The target is EmrR, a MarR-family transcriptional regulator from Caudoviricetes: MITITKPVFSDNAKKVLKHLQENQGKDETFKDIAKAVHLTDKATNCIITSSLVRKGYAVRELQPDGGTNFIRLTDEGMKVDPEITVTYTK

The starting binder is an antibody Fv: VH: QVQLQQPGADLVRPGVSVKLSCKASGYTFTKGIMNWVKQRPGQGLEWIGMIFVEYDKSRLSQKFKDKATLTVDKSSSTAYMQLSSPTSEDSAVYYCARSTRTNPALDYWGQGTLVTVSA VL: DIVLTQSPASLTVSLGQRATISCRASKSLYKEDENYLEWYQQKPGQPPKLLIYRASNLQSGIPARFSGSGSRTDFTLTINPVEADDVATYYCQQTRSAPLTFGGGTKLEIK

Numbering is sequential along each chain; binder residues carry VH or VL, and unprefixed residues are the target's. The site centres on a strand, Val59 to Leu62, and the loop after it. VH meets the strand with CDR-H3 and the loop with CDR-H2, while VL CDR-L1 reaches Arg60, Asn69 and the helix bearing Thr49. All structures and outcomes here are computed predictions, with nothing measured at the bench.

## Variant 1: VL Asp33Thr

VL Asp33 rests against Thr49 and hydrogen-bonds to it. Swapping in threonine is expected to make little difference, so the baseline stays. Threonine keeps both interactions and adds contact with Asn45, but hydrogen bonds disappear elsewhere, perhaps offsetting the gain.

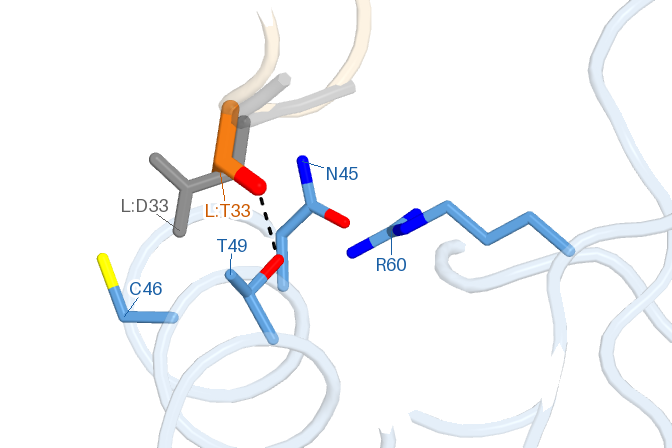
VL Asp33Thr beside Asn45, Thr49 and Arg60, with the old side chain gray, the new one orange and target residues blue. In every panel, a dashed line is a polar contact in that particular model; a bond that most other predictions lack is treated as absent in the text.

## Variant 2: VL Glu32Asp

VL Glu32 forms a salt bridge with Arg60, hydrogen-bonds to Asn69 and touches Phe30 and Thr68. Shortening it to aspartate is expected to help, and this becomes the baseline. The salt bridge survives, while the hydrogen bonds move to Asn45 and Thr49. The shorter acid probably lets the loop engage the helix without releasing Arg60.

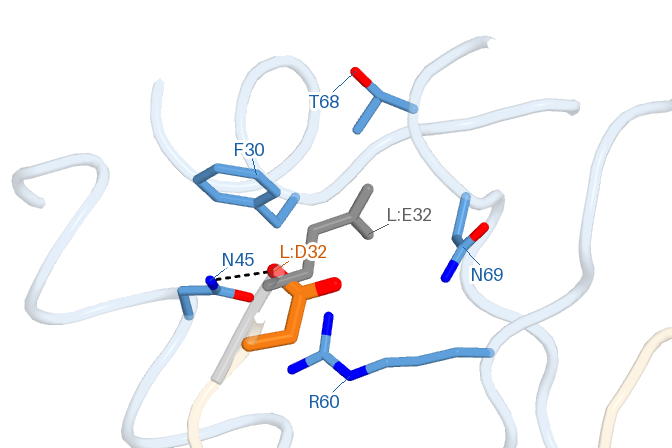
VL Glu32Asp among Phe30, Asn45, Arg60 and Asn69.

## Variant 3: VL Tyr30Phe

VL Tyr30 has no lasting contact with the target. Removing its hydroxyl is predicted to be neutral, and tyrosine stays. Phenylalanine finds no partner either, which likely explains the indifference.

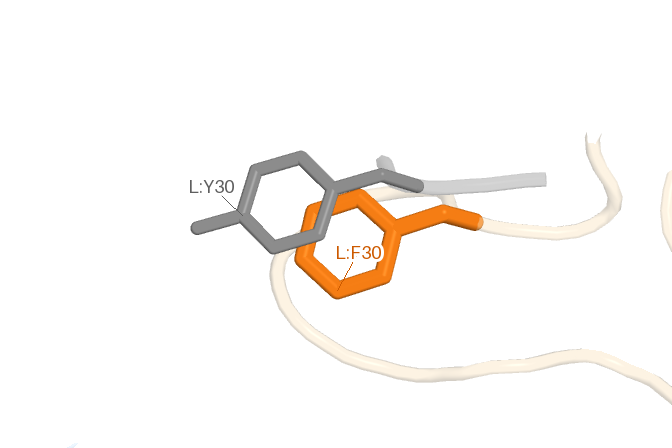
VL Tyr30Phe, with no target residue near enough to draw.

## Variant 4: VH Arg101Phe

In CDR-H3, VH Arg101 lies against Glu61, pairs with its charge and hydrogen-bonds to the Leu62 backbone. Phenylalanine is expected neither to help nor to hurt, and is not adopted. It loses the salt bridge but retains the Glu61 packing and a backbone-to-backbone hydrogen bond with Leu62, suggesting that the charge is dispensable.

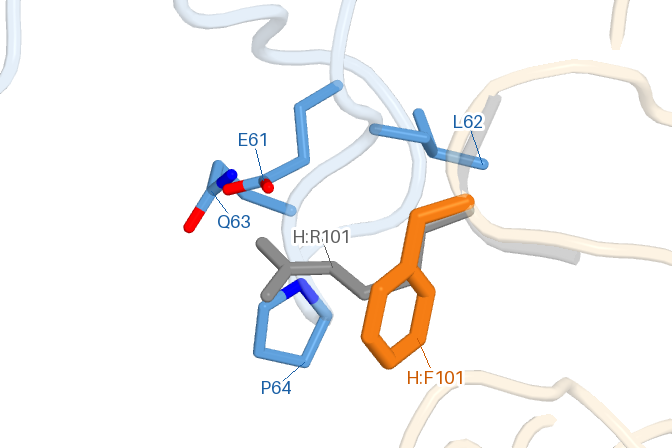
VH Arg101Phe alongside Glu61 and Leu62.

## Variant 5: VH Tyr55Ile, VL Asp32Trp and VL Asp33Ile

VH Tyr55 leans on Pro64, VL Asp32 links Asn45, Thr49 and Arg60, and VL Asp33 meets Thr49 and Arg54. Making all three hydrophobic is expected to hurt badly, and the baseline holds. No reliable binding arrangement emerges, so there are no new contacts to read. Losing two acids beside target arginines is a plausible cost, but no single swap can be blamed.

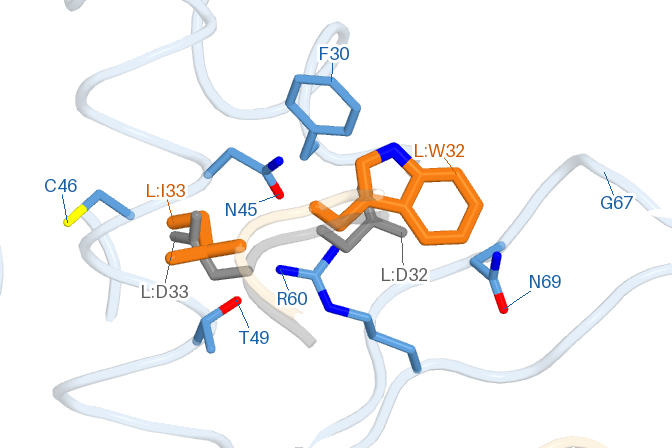
VL Asp32Trp and VL Asp33Ile with Asn45, Thr49, Arg60 and Asn69.

## Variant 6: VH Arg101Asn, VL Asp32Trp and VL Asp33Ser

These swaps replace the binder's salt-bridge partners for Glu61 and Arg60, plus the aspartate resting on Thr49. Together they are expected to hurt, and are dropped. The backbone hydrogen bonds at these positions persist, and tryptophan lies against Arg60 and Asn69, but both salt bridges and the Asn45 bond vanish. Since variant 4 tolerates losing the Glu61 bridge, suspicion falls on the VL swaps, though neither is isolated.

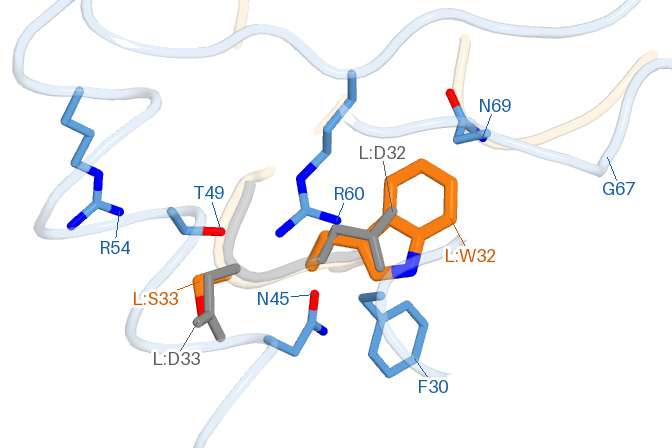
VL Asp32Trp and VL Asp33Ser near Thr49, Arg54, Arg60 and Asn69.

## Variant 7: VH Ile33Ala, VH Phe52Tyr and VH Arg101Tyr

VH Ile33 grazes Leu62, VH Phe52 covers Leu62, Gln63 and Pro64, and VH Arg101 engages Glu61 and Leu62. The combination is expected to hurt, leaving the baseline unchanged. Alanine makes no steady contact, VH Tyr52 keeps only Pro64, and VH Tyr101 keeps only the backbone bond to Leu62. Thinner packing along the strand and loop is the likely collective cost.

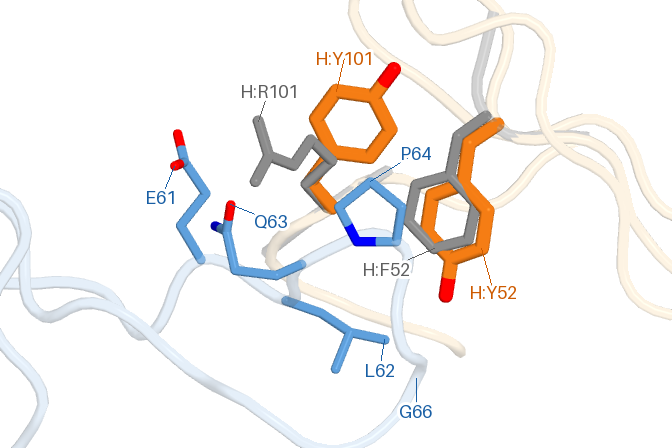
VH Arg101Tyr and VH Phe52Tyr beside Glu61, Leu62, Gln63 and Pro64.

## Variant 8: VH Val53Pro, VH Ser58Ala and VL Leu100Tyr

None of the old residues, two in CDR-H2 and one in CDR-L3, consistently touches the target. As a set, the swaps are expected to help, and all three enter the baseline. The only new contact is a glancing one between VL Tyr100 and Leu62, which explains little. Proline might stiffen CDR-H2, but the credit cannot be divided.

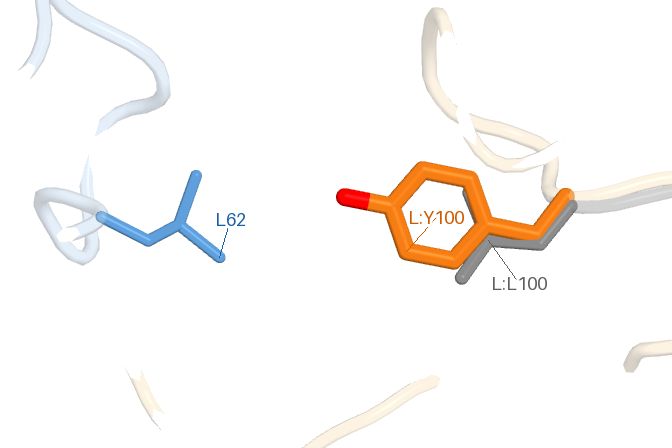
VL Leu100Tyr next to Leu62.

## Variant 9: VL Asp32Glu

VL Asp32 bonds to Asn45 and Thr49 while pairing with Arg60. Restoring glutamate is expected to hurt greatly, so aspartate remains. Glutamate keeps the salt bridge but trades the helix for Asn69. This mirrors variant 2 and, with charge unchanged, points to side-chain length.

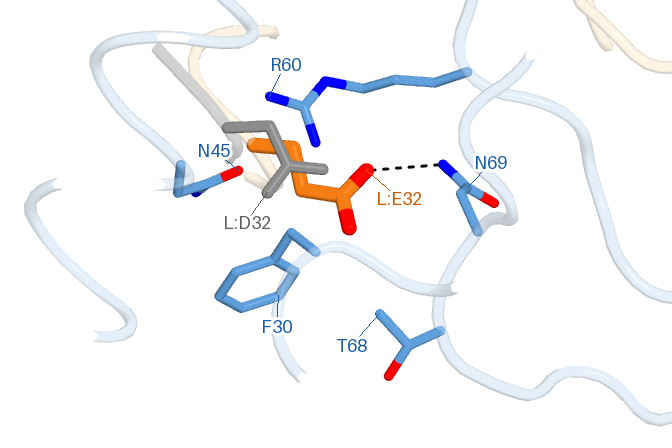
VL Asp32Glu among Asn45, Arg60 and Asn69.

## Variant 10: VL Asp32Glu, VL Glu34Asp and VL Tyr100Leu

VL Asp32 joins the helix to Arg60, VL Glu34 forms a salt bridge with Arg54, and VL Tyr100 brushes Leu62. This trio is expected to hurt and is set aside. VL Glu32 again turns toward Asn69, while VL Asp34 and VL Leu100 lose their partners. VL Asp33 gains a salt bridge with Arg60, which may explain why the penalty is milder than in variant 9.

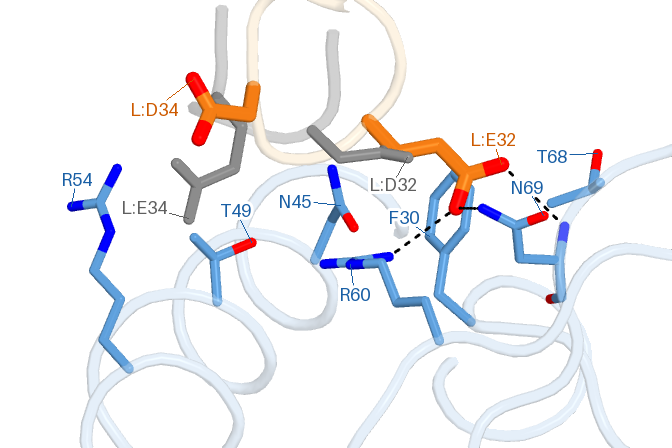
VL Asp32Glu and VL Glu34Asp with Asn45, Arg54, Arg60 and Asn69.

## Variant 11: VH Arg101Ser

VH Arg101 now lies against both Glu61 and Leu62, with its salt bridge intact. No real change is expected from serine, and arginine stays. Even this small residue touches both neighbours and preserves the backbone pairing with Leu62. As with phenylalanine, the main chain seems to do the important work.

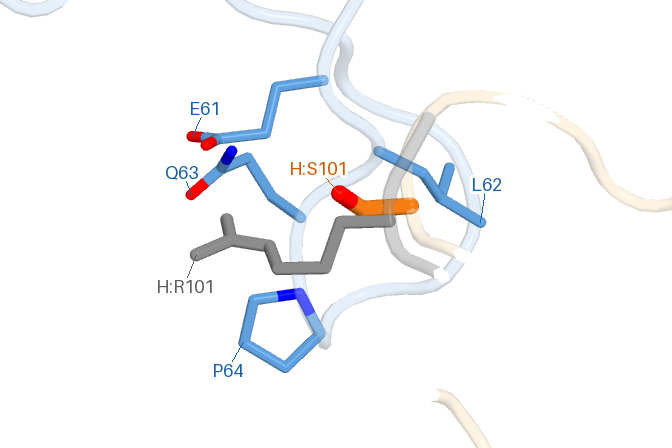
VH Arg101Ser alongside Glu61 and Leu62.

## Variant 12: VH Thr102Ile, VL Asp32Gly and VL Asp33Gly

VH Thr102 sits on Val59, while the two VL aspartates engage Asn45, Thr49, Arg54 and Arg60. These swaps are expected to hurt, and none is kept. Isoleucine still meets Val59, but the glycines retain only backbone bonds to Thr49 and Arg54. Lost side-chain interactions and a floppier CDR-L1 could both contribute.

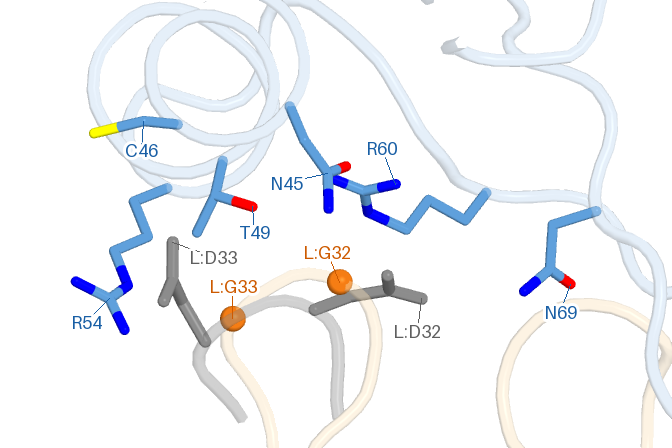
VL Asp32Gly and VL Asp33Gly near Asn45, Thr49, Arg54 and Arg60.

## Variant 13: VH Phe52Tyr

The VH Phe52 ring spans Leu62, Gln63 and Pro64. Adding a hydroxyl is expected to hurt severely, so phenylalanine stays. Tyrosine gains a hydrogen bond to the Gln63 backbone but leaves Leu62, and the VH Arg101 side chain loses its bond to that residue. The polar tip apparently displaces the ring from a snug nonpolar seat.

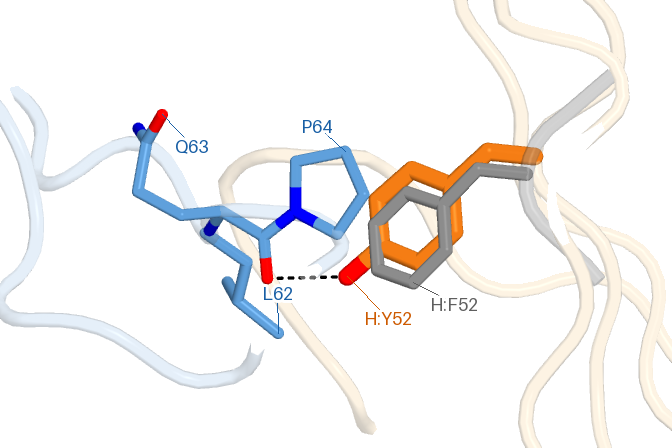
VH Phe52Tyr beside Leu62, Gln63 and Pro64.

## Variant 14: VL Ala98Leu

VL Ala98, in CDR-L3, makes no persistent target contact. Leucine here is expected to help and joins the baseline. It reaches Gly66, while VH Arg59 gains contact with Asp65. Glycine leaves its backbone exposed, and the longer nonpolar side chain probably covers surface that alanine cannot reach.

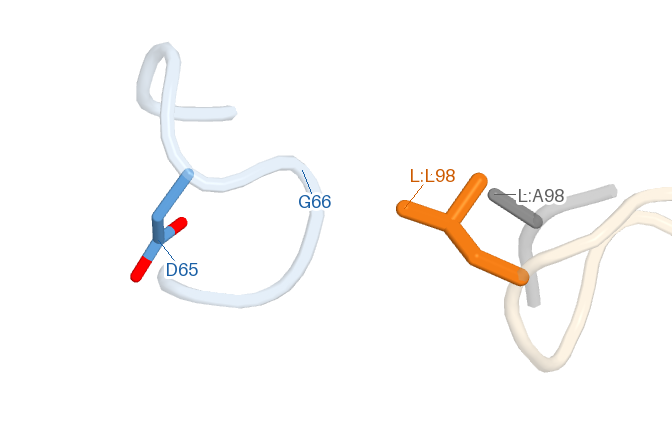
VL Ala98Leu next to Asp65 and Gly66.

## Variant 15: VH Thr102Glu

VH Thr102 touches Val59. With glutamate, predicted binding is essentially level, and threonine is retained. The Val59 contact survives, and the new acid sits near the like-charged Glu61. Any repulsion seems small or compensated.

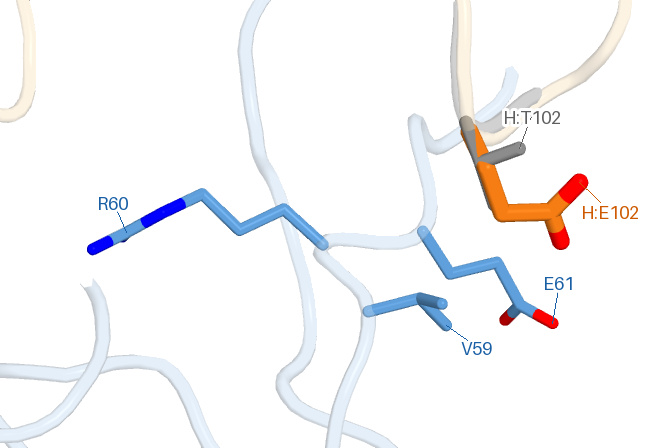
VH Thr102Glu alongside Val59, Arg60 and Glu61.

## Variant 16: VH Phe52Tyr

In the baseline that now includes VL Leu98, VH Phe52 still covers Leu62, Gln63 and Pro64. Tyrosine is again expected to hurt a great deal and is discarded. It touches Gln63 and Pro64 but misses Leu62. Every variant with this tyrosine shares that loss, making it a likely cause.

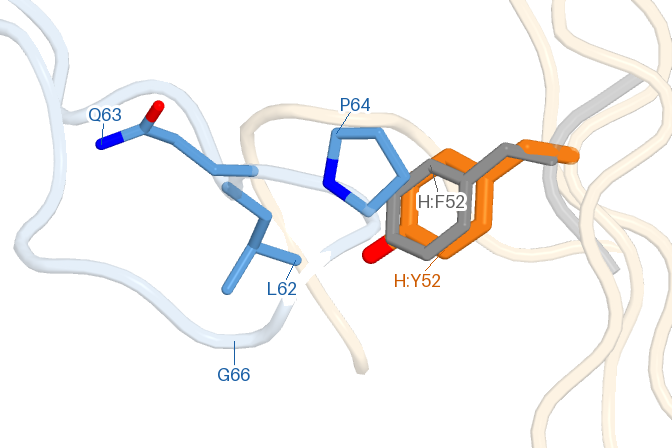
VH Phe52Tyr with Leu62, Gln63, Pro64 and Gly66.

## Variant 17: VH Tyr55Arg

VH Tyr55 rests on Pro64. Arginine is expected to hurt, so the baseline stands. It still touches Pro64, and the contacts alone do not explain the drop. A flat aromatic face may suit the proline ring better than a flexible, charged chain.

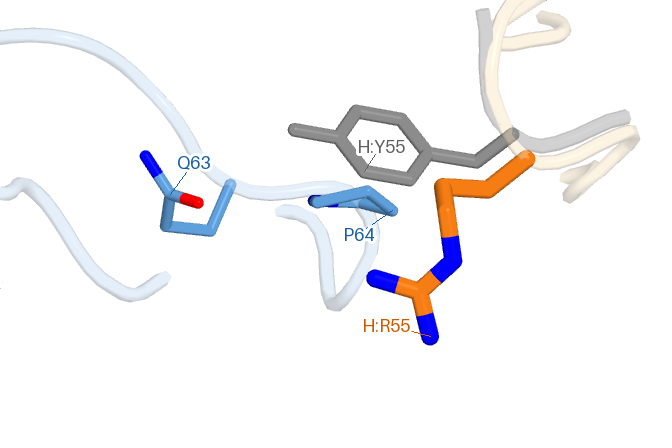
VH Tyr55Arg beside Gln63 and Pro64.

## The resulting design

The best design is variant 14: VH: QVQLQQPGADLVRPGVSVKLSCKASGYTFTKGIMNWVKQRPGQGLEWIGMIFPEYDKARLSQKFKDKATLTVDKSSSTAYMQLSSPTSEDSAVYYCARSTRTNPALDYWGQGTLVTVSA VL: DIVLTQSPASLTVSLGQRATISCRASKSLYKDDENYLEWYQQKPGQPPKLLIYRASNLQSGIPARFSGSGSRTDFTLTINPVEADDVATYYCQQTRSLPYTFGGGTKLEIK

It carries VH Val53Pro, VH Ser58Ala, VL Glu32Asp, VL Ala98Leu and VL Leu100Tyr. It is predicted to be far better than the start, with a confidently modelled interface.

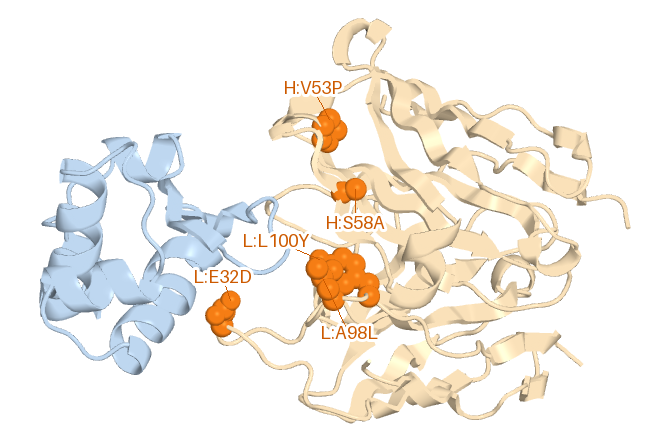
The final complex, with the target pale blue, the binder pale orange and side chains that differ from the start as orange spheres.

## What this target wants

On the helix side, the predictions favor an acidic CDR-L1. The clearest preference is aspartate at VL 32, which pairs with Arg60 while bonding to Asn45 and Thr49. VL Asp33 and VL Glu34 extend this patch to Arg54, although threonine is tolerated at VL 33 in the starting design.

Around Leu62 and the following loop, they favor nonpolar packing: phenylalanine at VH 52, tyrosine at VH 55 against Pro64, and leucine at VL 98 over Gly66. VH Pro53, VH Ala58 and VL Tyr100 are supported only as a group. Along the strand, side chains seem to matter less: VH 101 accepts arginine, phenylalanine or serine, each preserving the backbone bond to Leu62, and VH 102 accepts threonine or glutamate.

The predictions argue most strongly against tyrosine at VH 52 and glutamate at VL 32, conservative as both look. They also disfavor arginine at VH 55 and combinations that strip the acids from both VL 32 and VL 33.